# Substitutions in a nanobody designed against EthD

The target was the ethyl tert-butyl ether degradation protein EthD from Pseudomonadota.

Target sequence: MLKQIVLLKRRPGMTMEEFKDYYENVHSKLGEKYMPLARRYFRRYVCPEPNPITRQVEELDFDVVMEIWWDSREDFESTMESIGSGEIHRLFVEDEKKIFDRHSNRVFTVEEKESVMDRSWEGC

Starting nanobody, numbered sequentially: DVQLVESGGGVVQPGGSLRLSCVASGYISEFSYLGWYRQAPGKEREKVAHIINPDNIKYADSAKGRFTISRDESKNTVYLQMNSLRPEDTAAYYCRAVTKDTKTSYWGQGTLVTVSS

Here is the predicted structure of the unmutated complex.
């Protein structure tokens, strides 16, 4: 499973309420339609917490952690190529201008390491 | 369950044409993705062309201008028209379909295309 992460900031002048409404009802529908090879598609809206050093809630450089799961790198790359050209690309770019500060986006994949949290201590 | 069956492969001379068909059968939901792939002996499988619902079509560089993907929804059939065939097009050709609701990927068994003089 390949996991793609995109950090996204709302367009200047949008509230978080407006941003979530547009993303869930309009922009995410483009992804649902034009990314048929995606296994999972998440919008993880950020809830800022106090900085553990400064003890203050600070504005972050992103408002949402968007995540897409792909069964293979081939499916991921094929989809990026497909939506990155032609009329689909134009549709995405025009809609992105309505919702995101497009220069603030950060795109990456992750190498995942998972700890086993041992809850079996009473059985041993 | 969905079954995909390819047909239309065969032996053809360079410059010739073939039309591949892929018929979907079984309990069919709507497809969000239809694609043609190929695999030459000893090589990795590669995409040739795809349709993303409803009409977004993309071709591999090696296929542009020579191959045409299309579908007939009334017959649950996907086609690959292959013109100006070259020896490098020799491969097993596979169709792939992904269901809209379950995101389930189905593959055909393949049809062999041989381009030789």
């Amino acid at each position: 499973m390949l996991k793609q992460i995109v950090l996204l900031k709302r367009r200047p002048g949008m509230t978080m309420e407006e941003f979530k409404d547009y993303y869930e009802n309009v922009h995410s529908k483009l992804g649902e339609k034009y990314m048929p090879l995606a296994r999972r598609y998440f919008r993880r809206y950020v809830c800022p917490e106090p900085n553990p050093i400064t003890r203050q809630v600070e504005e972050l450089d992103f408002d949402v952690v968007m995540e897409i799961w792909w069964d293979s790198r081939e499916d991921f790359e094929s989809t990026m190529e497909s939506i990155g050209s032609g009329e689909i690309h134009r549709l995405f770019v025009e809609d992105e201008k309505k919702i995101f500060d497009r220069h603030s986006n950060r795109v990456f994949t992750v190498e995942e390491k998972e700890s086993v949290m041992d809850r079996s201590w009473e059985g041993c | 369950d969905v079954q995909l069956v390819e047909s239309g492969g065969g032996v053809v001379q360079p410059g010739g044409s073939l039309r591949l068909s892929c018929v979907a059968s079984g309990y069919i939901s709507e497809f969000s993705y239809l694609g043609w792939y190929r695999q030459a002996p000893g090589k990795e499988r590669e995409k040739v062309a795809h349709i993303i619902n409803p009409d977004n079509i993309k071709y591999a560089d090696s296929a542009k201008g020579r191959f045409t993907i299309s579908r007939d929804e009334s017959k649950n059939t996907v086609y690959l028209q292959m013109n100006s065939l070259r020896p490098e097009d020799t491969a097993a050709y596979y169709c792939r379909a992904v269901t809209k609701d379950t995101k389930t990927s189905y593959w055909g068994q393949g049809t062999l295309v041989t381009v030789s003089s």

All structures and binding outcomes described here are computed predictions, with no affinity measurements behind them.

## CDR2 and the CDR3 contact with target residues 32–39

The first variant was N53S/N56D/K103R. Binder N53 had grazed target K33 and Y34, N56 had hydrogen-bonded to target S82 and packed on I88, and K103 had brushed target M35, P36, A38 and R39. The combination was predicted to be neutral, and the starting design remained the parent. R103 donated hydrogen bonds to the backbone of target E32, M35 and A38, and D56 kept the asparagine's contacts. However, S53 made no stable contact and binder H50 lost its bond to target S82, which may have offset any gain.

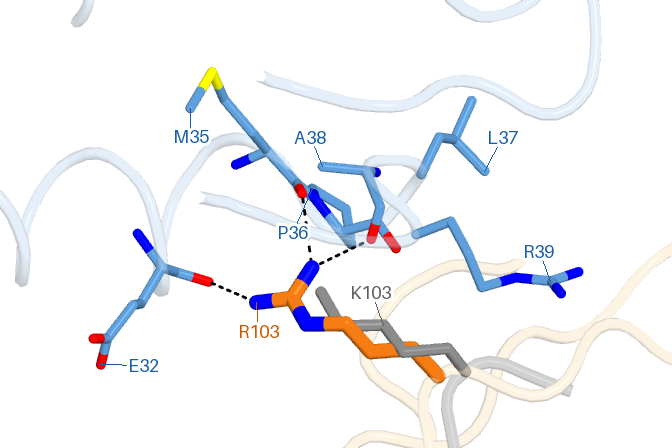
K103R near target E32 and M35–R39, with the old side chain in gray, the new one in orange and target residues in blue. Only one of the repeated predictions is pictured each time, with dashes for its possible hydrogen bonds; the text follows the consensus of the predictions, so the two can differ.

I52M changed a single CDR2 residue that had packed on target P36. It was predicted to be beneficial and became the parent. M52 reached target P36, L37, S78, T79 and S82, suggesting that the longer, flexible side chain better filled the space between the target's loop and helix. Binder K47 also gained a salt bridge to target E81.

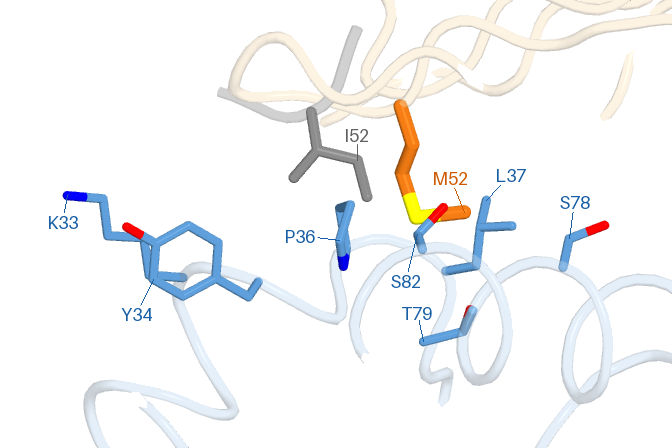
I52M among target P36, L37, S78, T79 and S82.

In Y59I/T102V/K103I, binder Y59 had only skimmed target E81. T102 and K103 had both bonded to target R39 through their backbones, and K103 had also bonded to the P36 backbone and packed on A38 and R39. The predicted effect was strongly negative, and the variant was dropped. No reliable complex could be modelled. Isoleucine cannot donate lysine's side-chain hydrogen bond, a plausible but unisolated cause.

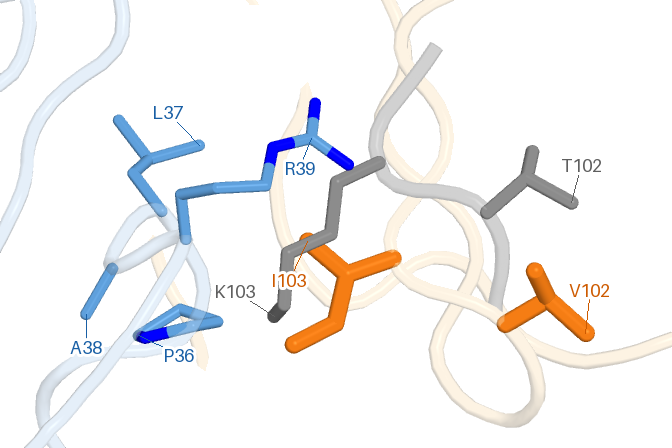
K103I and T102V beside target P36–R39.

D55I/K103R/S105D altered the same lysine along with two binder residues that had lacked stable contacts. This variant was expected to be a stronger binder and replaced the parent. D105 formed a salt bridge with target R39, despite lying near the like-charged D71. R103 bonded to the backbone of target E32 and M35, while I55 found no steady partner. The new ion pair may have contributed, since K103R had already appeared in a neutral variant.

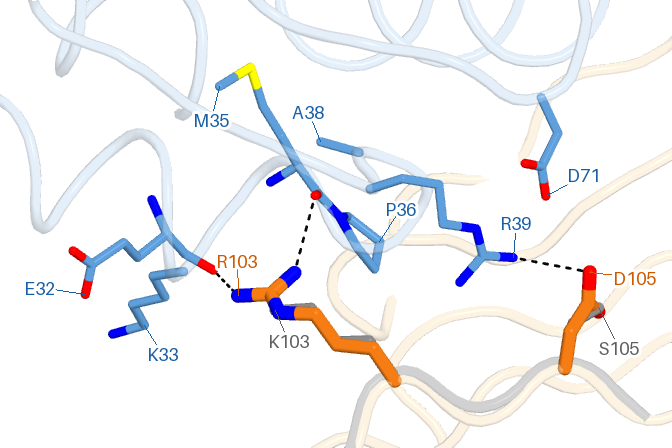
K103R and S105D near target E32, M35, R39 and D71, with the old binder laid onto the new pose.

P54K/N56D/K58R lay entirely in CDR2. Binder P54 had made no lasting contact, N56 had bonded to and packed on target S82, and K58 had packed on target E81 and bonded to S85. The set was predicted to be beneficial and was carried forward. D56 and R58 largely reproduced the old contacts, K54 made none, and binder I55 now packed on target I88. That hydrophobic contact may have helped, but the contacts did not clearly explain the gain.

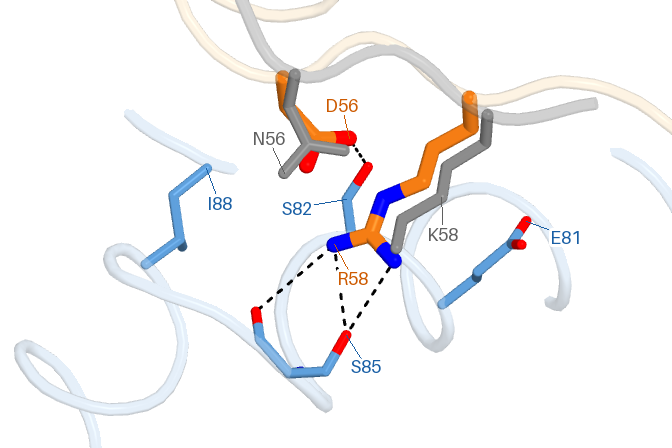
K58R and N56D beside target E81, S82, S85 and I88.

## CDR1 and the surrounding polar contacts

Y33E/R96H/R103N replaced binder Y33, which had packed on target P36 and L37; R96, which had formed a salt bridge with target D75 close to the like-charged R39; and R103, which had bonded to the target backbone at E32 and M35. It was expected to be a far weaker binder and was discarded. Its placement on the target was uncertain. Putting a charge against nonpolar residues, or losing either arginine's reach, could have been responsible.

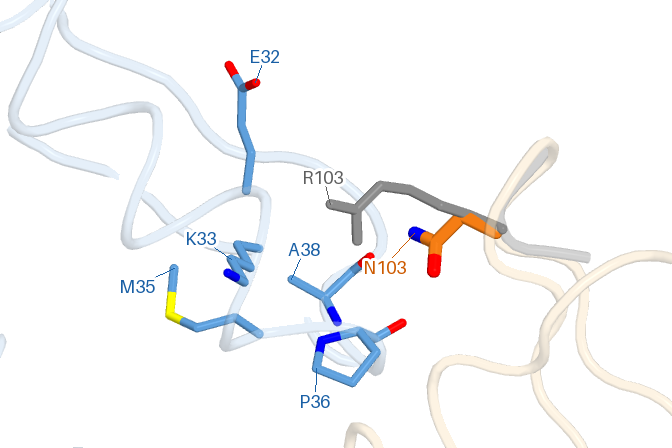
R103N near target E32, M35 and P36, with the variant laid onto the parent's pose.

Y33K/N53L/R58K changed the same binder tyrosine, together with N53, which had rested on target Y34, and R58, which had contacted target E81 and S85. These substitutions were predicted to be strongly deleterious, so the parent stood. The model gave no dependable binding mode. Because earlier parents had carried K58, suspicion fell more on the loss of the ring at position 33 or on the leucine at 53.

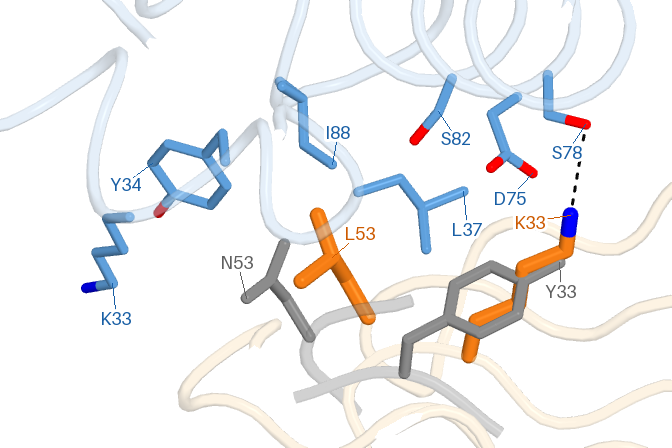
N53L and Y33K with target residues including Y34, L37 and D75.

In H50R/R58T/R103Y, binder H50 had made glancing contact with target S78, while the two arginines had bonded to target S85 and to the E32 and M35 backbone, respectively. The predicted effect was sharply negative, and the variant was set aside. No convincing docked arrangement emerged. Tyrosine probably could not reproduce arginine's bonds to several carbonyls, although either CDR2 change might also have interfered.

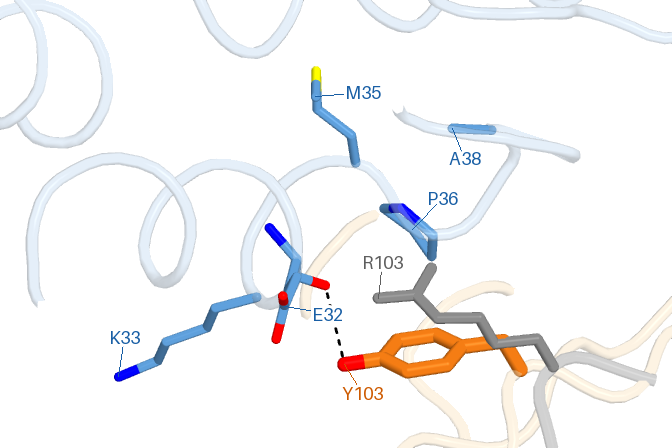
R103Y beside target E32, K33, M35, P36 and A38.

Y33F/N53S/R58E revisited the binder residues that had packed on target P36 and L37, on Y34, and on E81, respectively. It was predicted to be neutral, leaving the parent unchanged. F33 preserved the tyrosine's packing, so the hydroxyl appeared dispensable, and S53 added a bond to the target K33 backbone. E58 still packed on target E81 and bonded to S85 despite the neighboring like charge, suggesting that position 58 did not strictly need a cation.

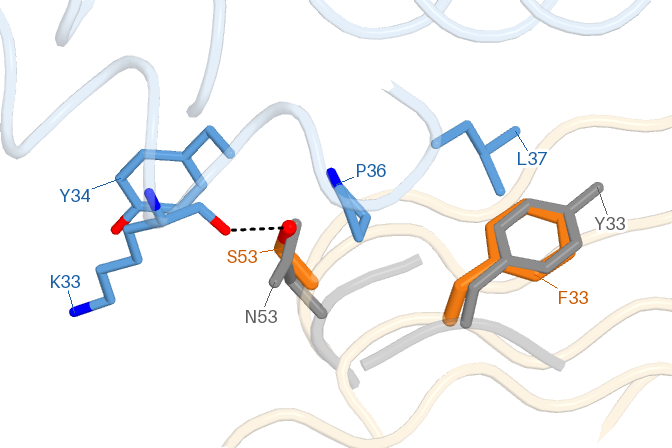
N53S and Y33F beside target K33, Y34, P36 and L37.

## The helical face and target R39

Before N53H/I55P/D105E, binder N53 had packed on target Y34, I55 on target I88, and D105 had paired with target R39. The variant was expected to be a weaker binder and was not kept. H53 bonded to the target Y34 backbone and packed on Y34, P36 and I88, and E105 retained the salt bridge, but P55 lost steady contact. That loss, or proline's constraint on the loop, may have outweighed the added contacts.

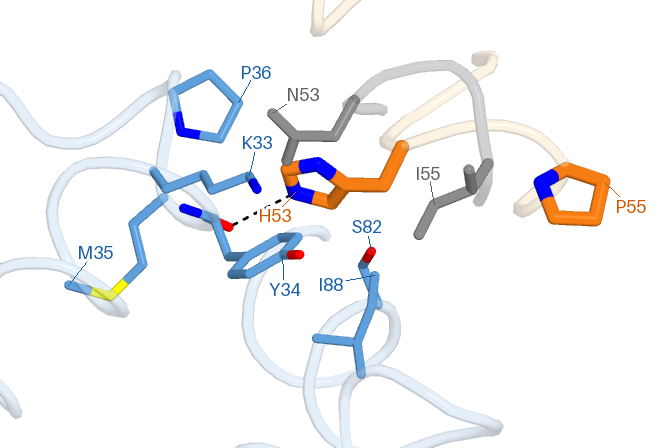
N53H and I55P near target Y34, P36 and I88.

S32T/D56V/D105E involved binder S32, which had packed on target P36; D56, which had bonded to target S82; and the aspartate paired with target R39. The predicted effect was negligible, and the parent was retained. The nanobody shifted, with T32 still on target P36, V56 packing on target S78, E81 and S82, and E105 disengaged. Binder K47 exchanged its contacts with target E74 and S78 for a salt bridge to D75, so gains and losses may have balanced.

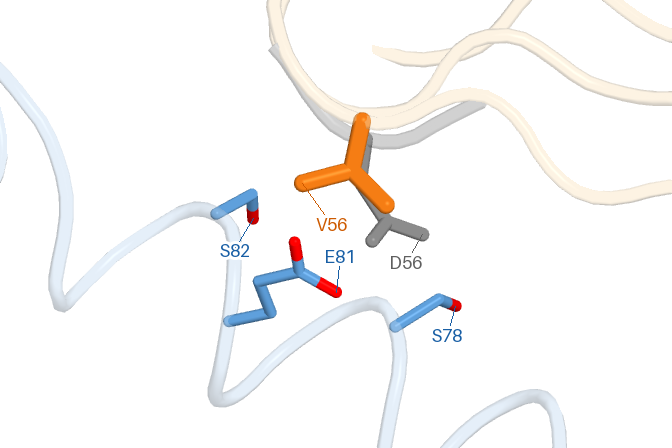
D56V beside target S78, E81 and S82, with the old binder laid onto the new pose.

N53Y/R96K/D105W altered the binder's contact with target Y34 and its salt bridges to target D75 and R39. Predicted to be severely deleterious, it was rejected. The complex could not be modelled with confidence. Tryptophan removed the charge facing target R39, lysine may have been a poor substitute for arginine, and the new rings may have crowded the interface.

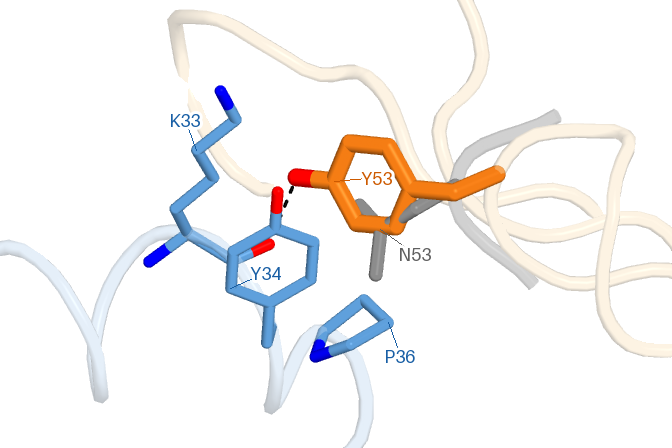
N53Y beside target K33, Y34 and P36.

R58S/R96V/D105E replaced the binder residues that had engaged target E81 and S85, D75, and R39, respectively. A much weaker binder was expected, and the parent was kept. The nanobody moved, none of the new side chains held a stable contact, and binder I55 left target I88. Since D105E had also occurred in a neutral variant, shortening the arginines was the likelier cause.

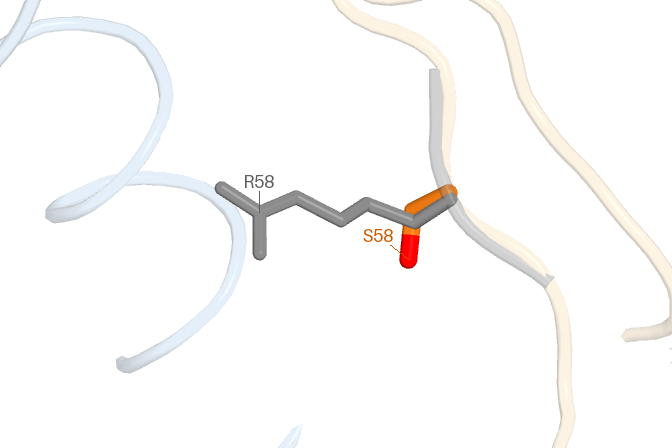
R58S, with the old binder laid onto the new pose and no target residue close enough to be drawn.

## Packing around target Y34, P36 and L37

In S32G/Y33F/N53G, binder S32 had lain against target P36, Y33 against P36 and L37, and N53 against Y34. The predicted effect was positive, and this variant became the parent. F33 kept its packing, while the glycines made only marginal contact. Binder M52 gained packing on target I88, I55 on Y34, and V98 on L37. The glycines may have let these hydrophobic neighbors settle closer, although no substitution was tested alone.

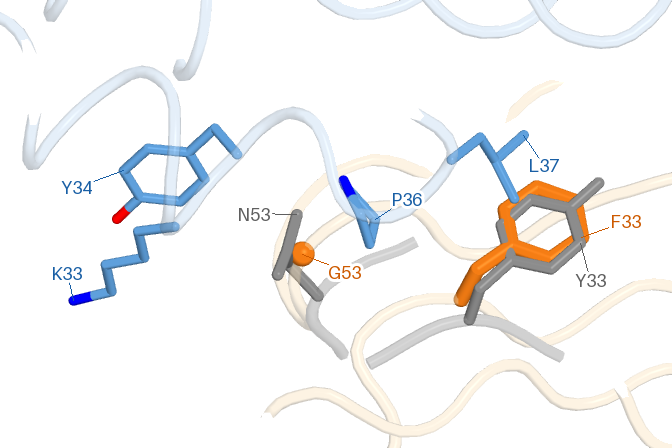
N53G and Y33F beside target K33, Y34, P36 and L37.

F33M/R58K/V98G changed binder F33 and V98, which had both packed on target L37, with F33 also covering P36, and R58, which had contacted target E81 and S85. It was predicted to be highly deleterious and was not adopted. No well-defined complex was obtained. Removing both the ring and the valine probably undermined packing around target L37, though a contribution from R58K could not be excluded.

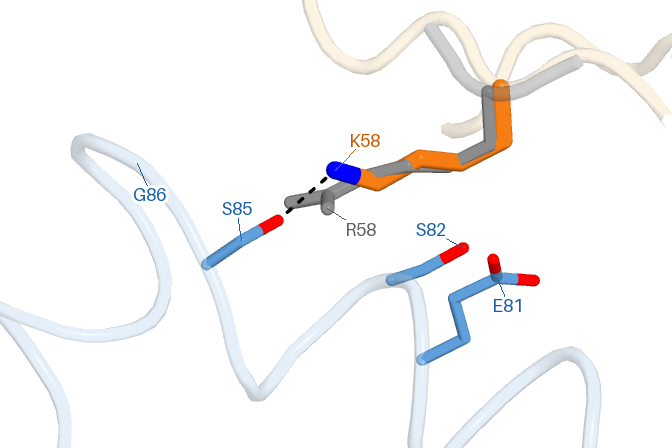
R58K beside target E81, S82, S85 and G86.

## The interface as a whole

The best design was the S32G/Y33F/N53G variant, which also carried I52M, D55I/K103R/S105D and P54K/N56D/K58R. It was expected to be a far stronger binder than the starting nanobody, and its interface was modelled with confidence.

Final sequence: DVQLVESGGGVVQPGGSLRLSCVASGYISEFGFLGWYRQAPGKEREKVAHIMGKIDIRYADSAKGRFTISRDESKNTVYLQMNSLRPEDTAAYYCRAVTKDTRTDYWGQGTLVTVSS

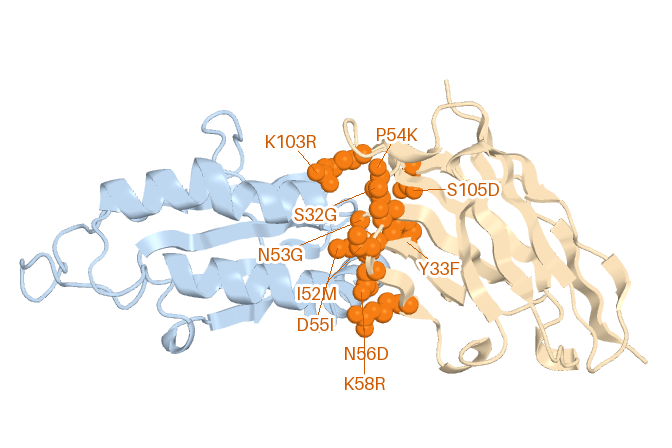
The final complex, with the target in pale blue, the binder in pale orange and side chains that differ from the start as orange spheres.

The predictions favored hydrophobic coverage of target Y34, P36, L37 and I88. This came from an aromatic ring at binder position 33, methionine at 52, isoleucine at 55 and valine at 98, with glycine accommodated at 32 and 53. Only I52M was shown to help in isolation.

Around this patch, the predictions favored binder R96 against target D75, a long cationic hydrogen-bond donor at 103 facing the target backbone from E32 to P36, and aspartate at 105 against target R39. Binder K47, H50, D56 and R58 engaged target S78, E81, S82 and S85, with some latitude at 56 and 58.

The predictions disfavored variants with a nonaromatic residue at binder position 33, any tested replacement of R96, an uncharged residue at 103, or proline at 55. Each of these changes came with other substitutions, so its individual cost remained an inference.